Nanobody design against a plant RING-type E3 ubiquitin transferase

The nanobody covered a mostly helical surface of its target, a RING-type E3 ubiquitin transferase from Pentapetalae. Leucine, cysteine and isoleucine gave this surface a nonpolar patch, accompanied by two arginines and a glutamate, and the site ran out into a short loop at the end of the chain.

Target sequence: MAPLLSAAEQAEQLKQDGINYFQKNRFAAAIDAYTEAITLCPNVPIYWTNRALCHRKRDDWTRVEEDCRRAIQ

Starting nanobody (VHH): QVQLVESGGGLVQAGDSLRLSCAASGRNIDLLIMGWFRQAPGKERERVASINYSGSRIDYADSVKGRFTISRDNAKRTLYLQMNTLKPEDTAVYYCAAIDYDINLYWGQGTQVTVSS

The predicted pose of the binder on its target:
């Protein structure tokens, strides 16, 4: 059996998945990946700013501001 | 790119006031959110206050509510922190931070505030 990843390791893999989706302009998939990373590790600012950037690409400025606020909380 | 430069720090007595400023220079772009953070020796950096572009959303750490006031001048791209009734536990390096509309995060180099008893 492969060793289990820690929550932090899983969150970092999800961030990488989100980046890959983002680079392919798959913003809904990227948001889902970053949201899961946030659920695992809510105190990592880059997860929030990466999700904010997805919302920025979709012109959802309300969610952009909220995610940026959470990034610097 | 945007550069943030803090000023106004110094050595003061408990009960005194100080006013910190943070001037943005470089690219002349609007900043979505700005904030003040502080880090005391041996401690993690903590948010002191933050403010959105219009000033309609302001957040303060519980430890500074009623004593500190954040404000911004969007025409000058300058952030302020009025610190009243300073206490020794306010001693820290104070950092300015900002996020632009392209979601780039910027940090200043910090200004030292020391409050003696």
């Amino acid at each position: 059996m492969a060793p289990l990843l820690s929550a932090a390791e899983q969150a970092e893999q999800l961030k990488q998945d989100g980046i890959n989706y983002f680079q392919k302009n798959r913003f809904a998939a990227a948001i889902d990946a970053y949201t899961e990373a946030i659920t695992l590790c809510p105190n990592v600012p880059i997860y929030w700013t990466n999700r904010a950037l997805c919302h920025r690409k979709r012109d959802d400025w309300t969610r952009v501001e909220e995610d940026c606020r959470r990034a610097i909380q | 790119q945007v550069q943030l430069v803090e000023s106004g720090g110094g050595l003061v007595q408990a009960g005194d006031s100080l006013r910190l400023s943070c001037a943005a220079s470089g690219r002349n772009i609007d900043l979505l959110i700005m904030g003040w953070f502080r880090q005391a020796p041996g401690k993690e950096r903590e948010r002191v206050a933050s403010i959105n572009y219009s000033g309609s959303r302001i957040d303060y750490a519980d430890s500074v509510k009623g004593r500190f006031t954040i404000s911004r001048d969007n025409a000058k791209r300058t952030l302020y922190l009025q610190m009243n009734t300073l206490k020794p536990e306010d001693t820290a390096v104070y950092y300015c931070a900002a996020i632009d509309y392209d979601i780039n995060l910027y940090w200043g180099q910090g200004t030292q505030v020391t409050v003696s008893s």

All structures and binding outcomes here were computed, not measured. Residues are numbered sequentially along each chain, without an antibody numbering scheme.

At the start, the binder's I33 in CDR1 lay across target E65, C68, R69 and I72, while I99 and I103 in CDR3 also met target C68. CDR2 faced target E65 and R69, and the framework touched target I72 and Q73. Every replacement below was made in the binder.

1. Honestly, I to K at position 103 looked like a large step backward for predicted binding. The isoleucine had rested against target T49, L53 and C68, and with lysine the nanobody could not be placed reliably. The likely cost was burying a charge on a largely nonpolar patch.

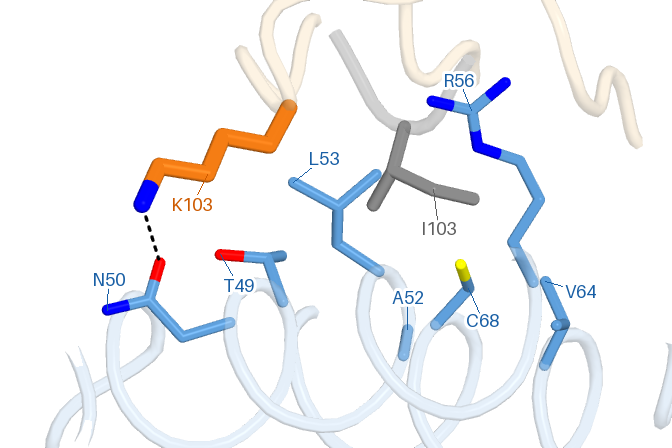
I to K at position 103, with the old side chain gray, the new one orange and target residues, including T49, L53 and C68, blue. Each close-up shows one of several predicted models, with close polar atoms joined by dashes; only those that persist from model to model count as bonds in the text.

2. A quick look at N to R at position 52 suggested much weaker modelled binding. This CDR2 asparagine had hydrogen-bonded to target E65. Arginine could in principle pair with that glutamate, but no dependable complex emerged, perhaps because it was too long for the space.

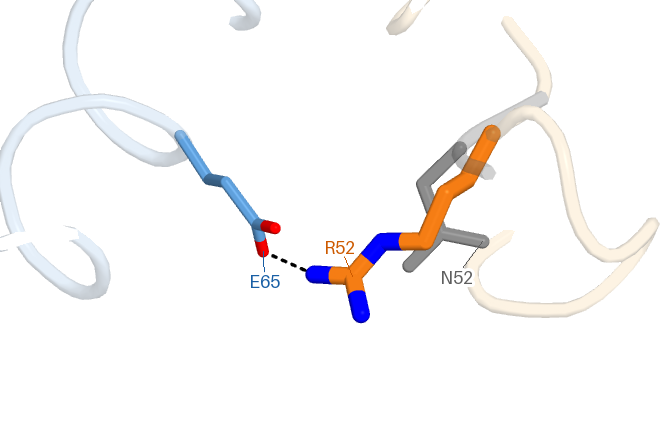
N to R at position 52, beside target E65.

3. There was reason to expect that I to P at position 103 made binding stronger. Proline kept the contacts with target T49, L53 and C68 and added A52, while binder L32 picked up target E65. Its compact ring probably fitted the patch closely and may have stiffened CDR3. This candidate became the best design so far.

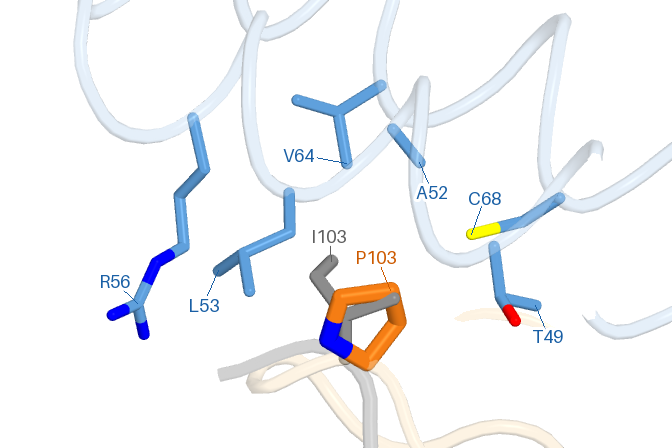
I to P at position 103, among target T49, A52, L53 and C68.

4. In the calculations, I to D at position 33 was predicted to weaken binding greatly. Isoleucine had covered target C68, R69 and I72, whereas aspartate formed a salt bridge with target R56 in a different binding arrangement. The new ion pair apparently could not make up for the original nonpolar fit.

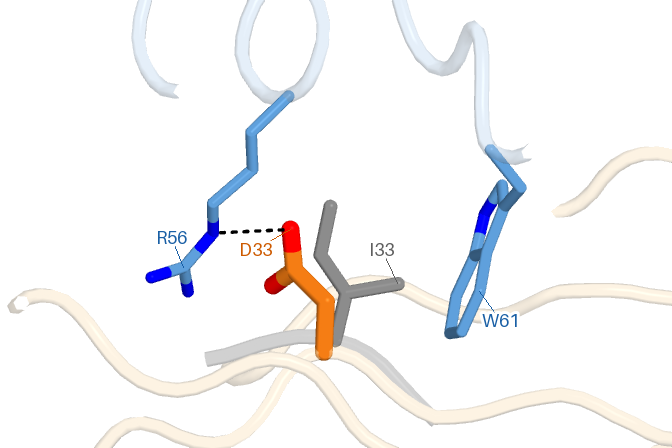
I to D at position 33, with the earlier binder laid onto the new pose near target R56 and W61.

5. What D to E at position 59 did to computed binding, relative to the best design so far, was reduce it. Both acids reached from CDR2 to form a salt bridge with target R69, and glutamate also leaned against that arginine. The contacts alone did not explain the loss.

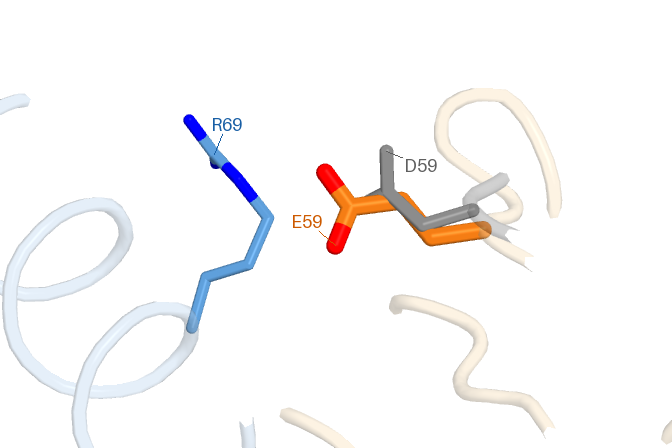
D to E at position 59, beside target R69.

6. The candidate with Y to I at position 101 and P to W at position 103 looked like a major setback in the predictions. In CDR3, the tyrosine had touched target W61 and the proline target T49, A52, L53 and C68; afterward there was no convincing placement. Tryptophan may have been too bulky, but neither replacement was tested alone.

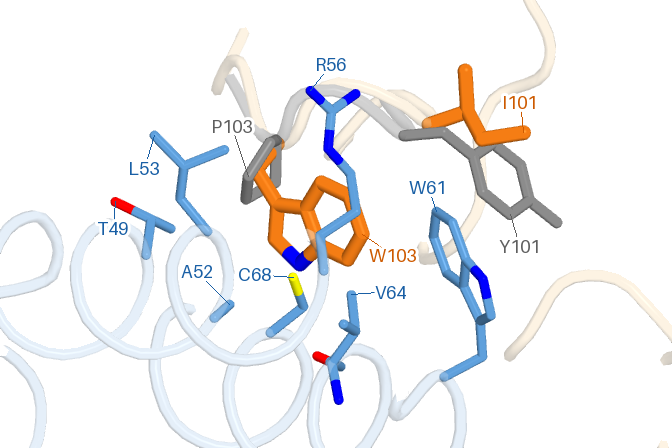
Y to I at position 101 and P to W at position 103, laid onto the earlier pose near target L53, W61 and C68.

7. On a quick reading, I to Q at position 33 seemed to hurt predicted binding badly. The packing on target C68, R69 and I72 gave way to an uncertain complex. Since neutral glutamine fared poorly as aspartate had, losing the nonpolar side chain was probably the common problem.

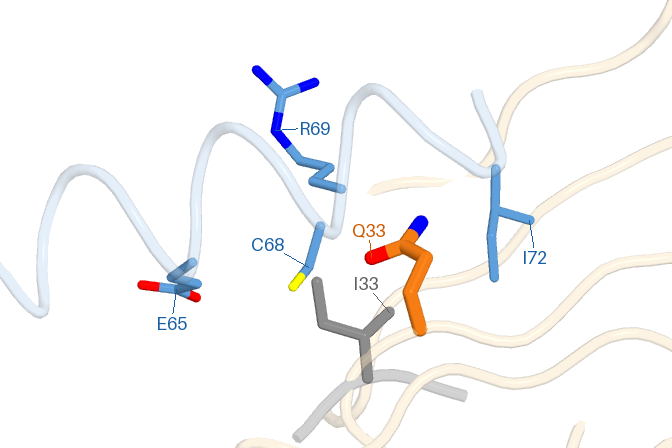
I to Q at position 33, facing target E65, C68, R69 and I72.

8. R to Y at position 57 could be expected to make binding neither stronger nor weaker. Tyrosine removed a CDR2 positive charge from beside target R69, stayed in contact with it and hydrogen-bonded to target Q73. However, binder D59 lost its salt bridge to target R69, which may have cancelled the gains. The arginine stayed.

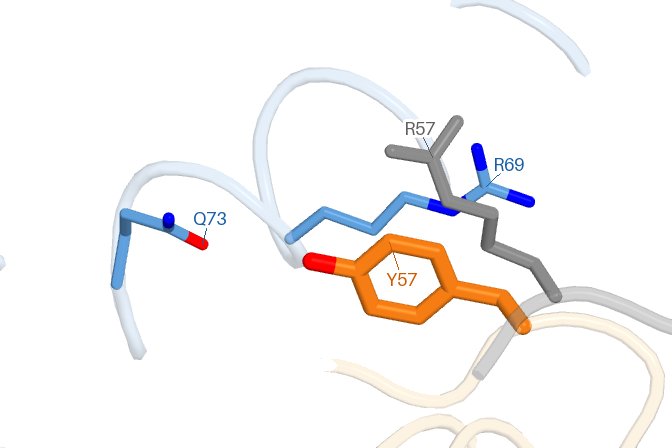
R to Y at position 57, near target R69 and Q73.

9. Together, L to H at position 32 and S to I at position 50 were predicted to leave binding about unchanged. In CDR1, histidine kept target E65 but lost C68. In CDR2, isoleucine reached target R69, I72 and Q73, where serine had only grazed I72. Binder R57 also gained a salt bridge to target E66, and binder A97 met target I72. Gains and losses may have balanced, and neither replacement was kept.

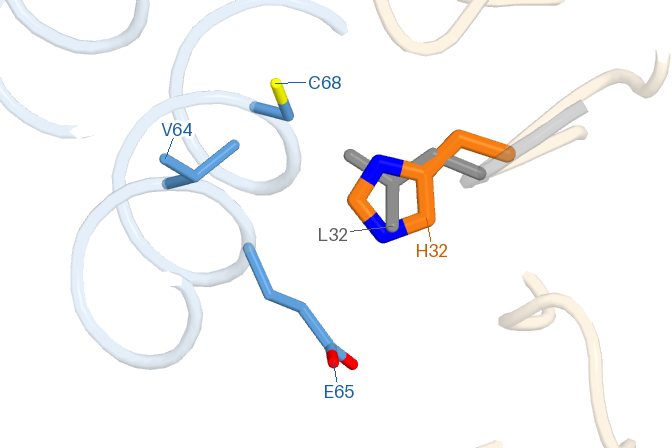
L to H at position 32, near target V64, E65 and C68.

10. The effect of P to L at position 103 was to reduce modelled binding. Leucine retained target A52, L53 and C68 but traded T49 for V64, and a contact with target E65 passed from binder L32 to I33. Proline had now outdone both leucine and isoleucine, suggesting that shape or backbone restraint mattered beyond hydrophobicity.

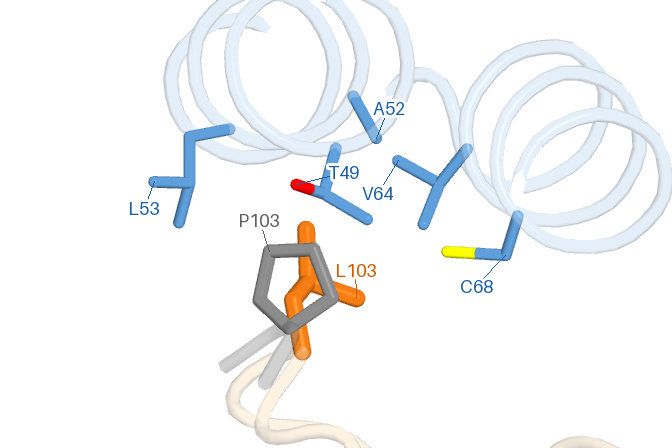
P to L at position 103, among target T49, A52, L53, V64 and C68.

11. Frankly, S to L at position 50 looked like an improvement in predicted binding. Leucine settled against target R69 and I72, plausibly filling space that serine had left empty. Binder A97 and L105 also closed onto target I72, although framework R47 let go of target Q73. L50 joined P103 in the best design so far.

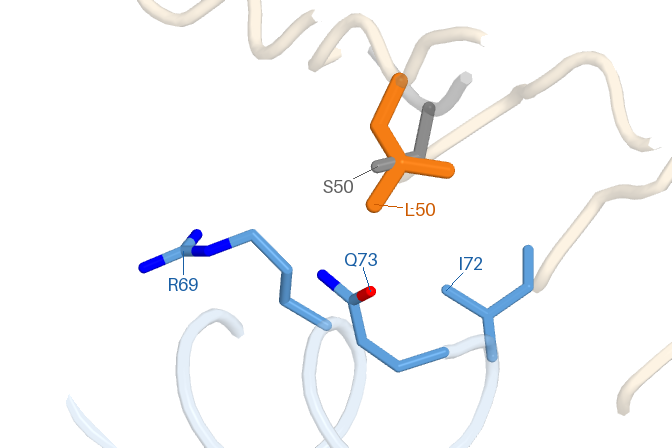
S to L at position 50, beside target R69, I72 and Q73.

12. At a glance, I to A at position 99 with D to E at position 102 seemed to help computed binding. Alanine touched target C68 and I72, where isoleucine had by then touched only C68. Binder E102 made a backbone hydrogen bond with target R56, which the aspartate had merely brushed, while binder Y101 lost its own. Framework R45 gained a hydrogen bond to the backbone of target Q73, and binder N52 and L105 came against target E65 and T49 respectively; binder L50 and A97 left target I72. The interface seemed to have resettled, though neither CDR3 replacement could be credited separately. Both were carried forward.

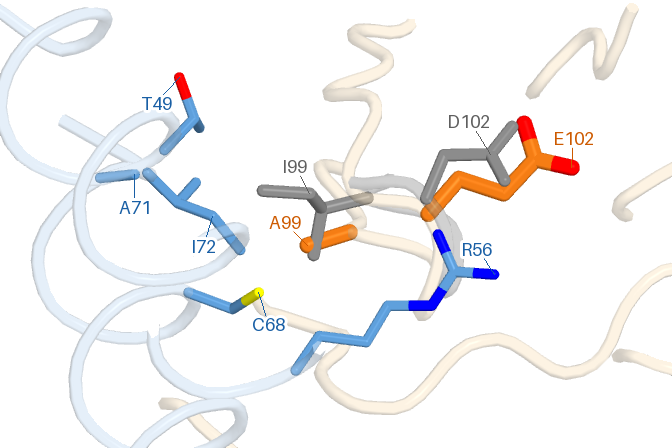
I to A at position 99 and D to E at position 102, near target R56, C68 and I72.

13. There were grounds to expect that I to Q at position 33 with L to F at position 50 made binding far weaker. The isoleucine had spanned target E65, C68, R69 and I72, and the leucine had touched R69; the candidate had no trustworthy binding arrangement. Glutamine alone had already done this in an earlier design, so little could be learned about phenylalanine.

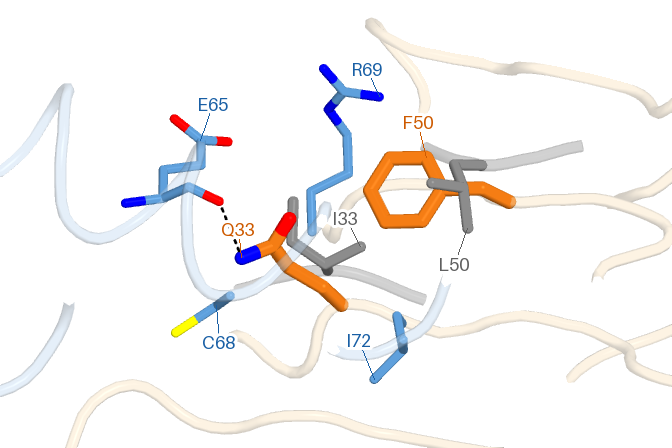
I to Q at position 33 and L to F at position 50, facing target E65, C68, R69 and I72.

14. In the screen, L to I at position 50 was predicted to weaken binding. Isoleucine kept target R69 and added Q73, and binder L105 gained target I72. However, binder R45 lost its hydrogen bond to target Q73, and binder N52 and A99 lost their packing on target E65 and I72 respectively. Branching nearer the backbone may have nudged these neighbours out of place.

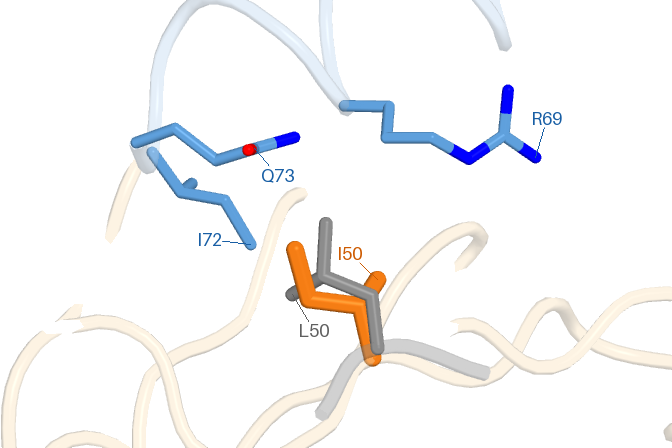
L to I at position 50, beside target R69, I72 and Q73.

15. What A to L at position 98 did to expected binding was reduce it sharply. Either side chain at this CDR3 position scarcely reached target I72, so the effect was probably indirect, with extra bulk shifting the loop. Binder L50 and A97 gained target I72, and binder Y101 gained target A52. In exchange, binder F37 and R45 lost their hold on target Q73, and binder E102 its backbone hydrogen bond with target R56.

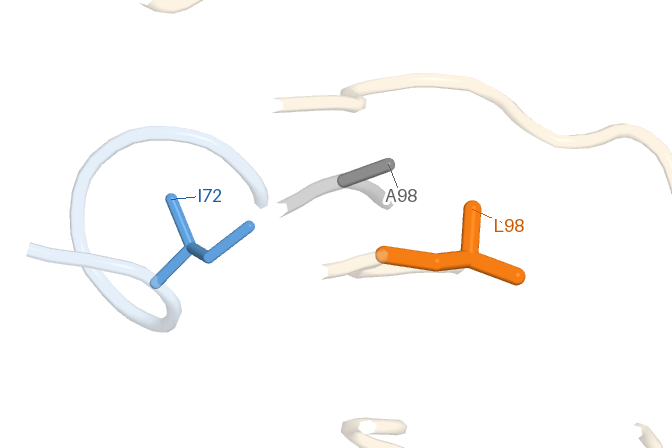
A to L at position 98, near target I72.

16. I to Q at position 33, made alone on the best design so far, looked like a long step backward for predicted binding. The contacts with target E65, C68, R69 and I72 again gave way to an unreliable model. The improvements elsewhere had apparently not made this isoleucine dispensable.

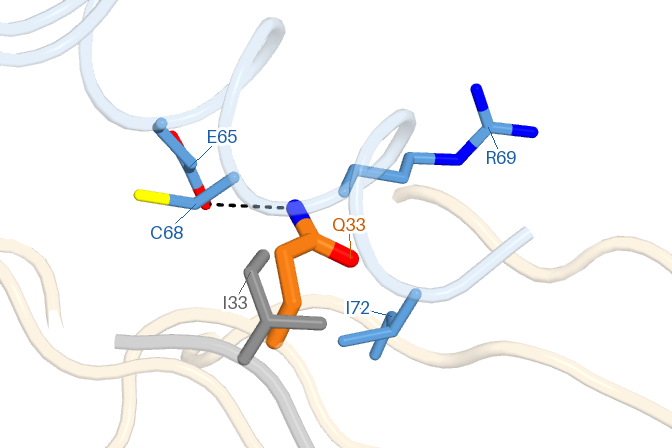
I to Q at position 33, shown against target E65, C68, R69 and I72.

The best design overall was candidate 12, predicted to bind far better than the start and with a confidently modelled interface. It carried S to L at position 50, I to A at position 99, D to E at position 102 and I to P at position 103.

Final sequence: QVQLVESGGGLVQAGDSLRLSCAASGRNIDLLIMGWFRQAPGKERERVALINYSGSRIDYADSVKGRFTISRDNAKRTLYLQMNTLKPEDTAVYYCAAADYEPNLYWGQGTQVTVSS

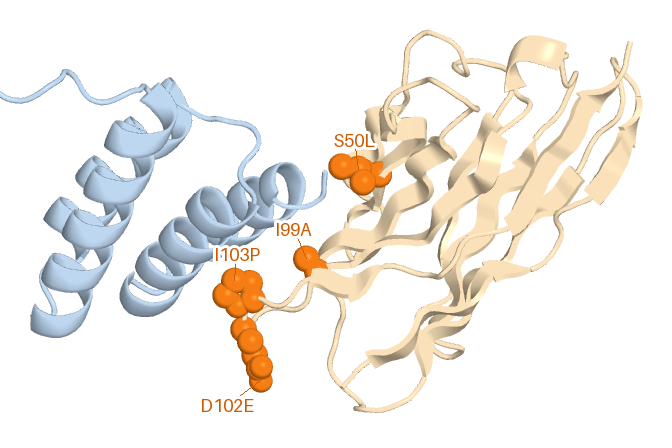
The whole final complex, with the target pale blue, the binder pale orange and side chains that differ from the start as orange spheres.

For this target, the predictions favored closely fitting nonpolar side chains: binder I33 across target C68, R69 and I72, binder P103 on target T49, L53 and C68, and leucine rather than serine or isoleucine at binder position 50, against target R69. Binder A99 and E102 were favored as a pair. Short polar side chains suited the nearby charges, with binder N52 on target E65 and binder D59 on target R69, while framework F37, R45 and W107 held the target's terminal I72 and Q73. The predictions argued against polar or charged residues at binder position 33, lysine or leucine at 103, longer side chains at 52 and 59, and added bulk at 98.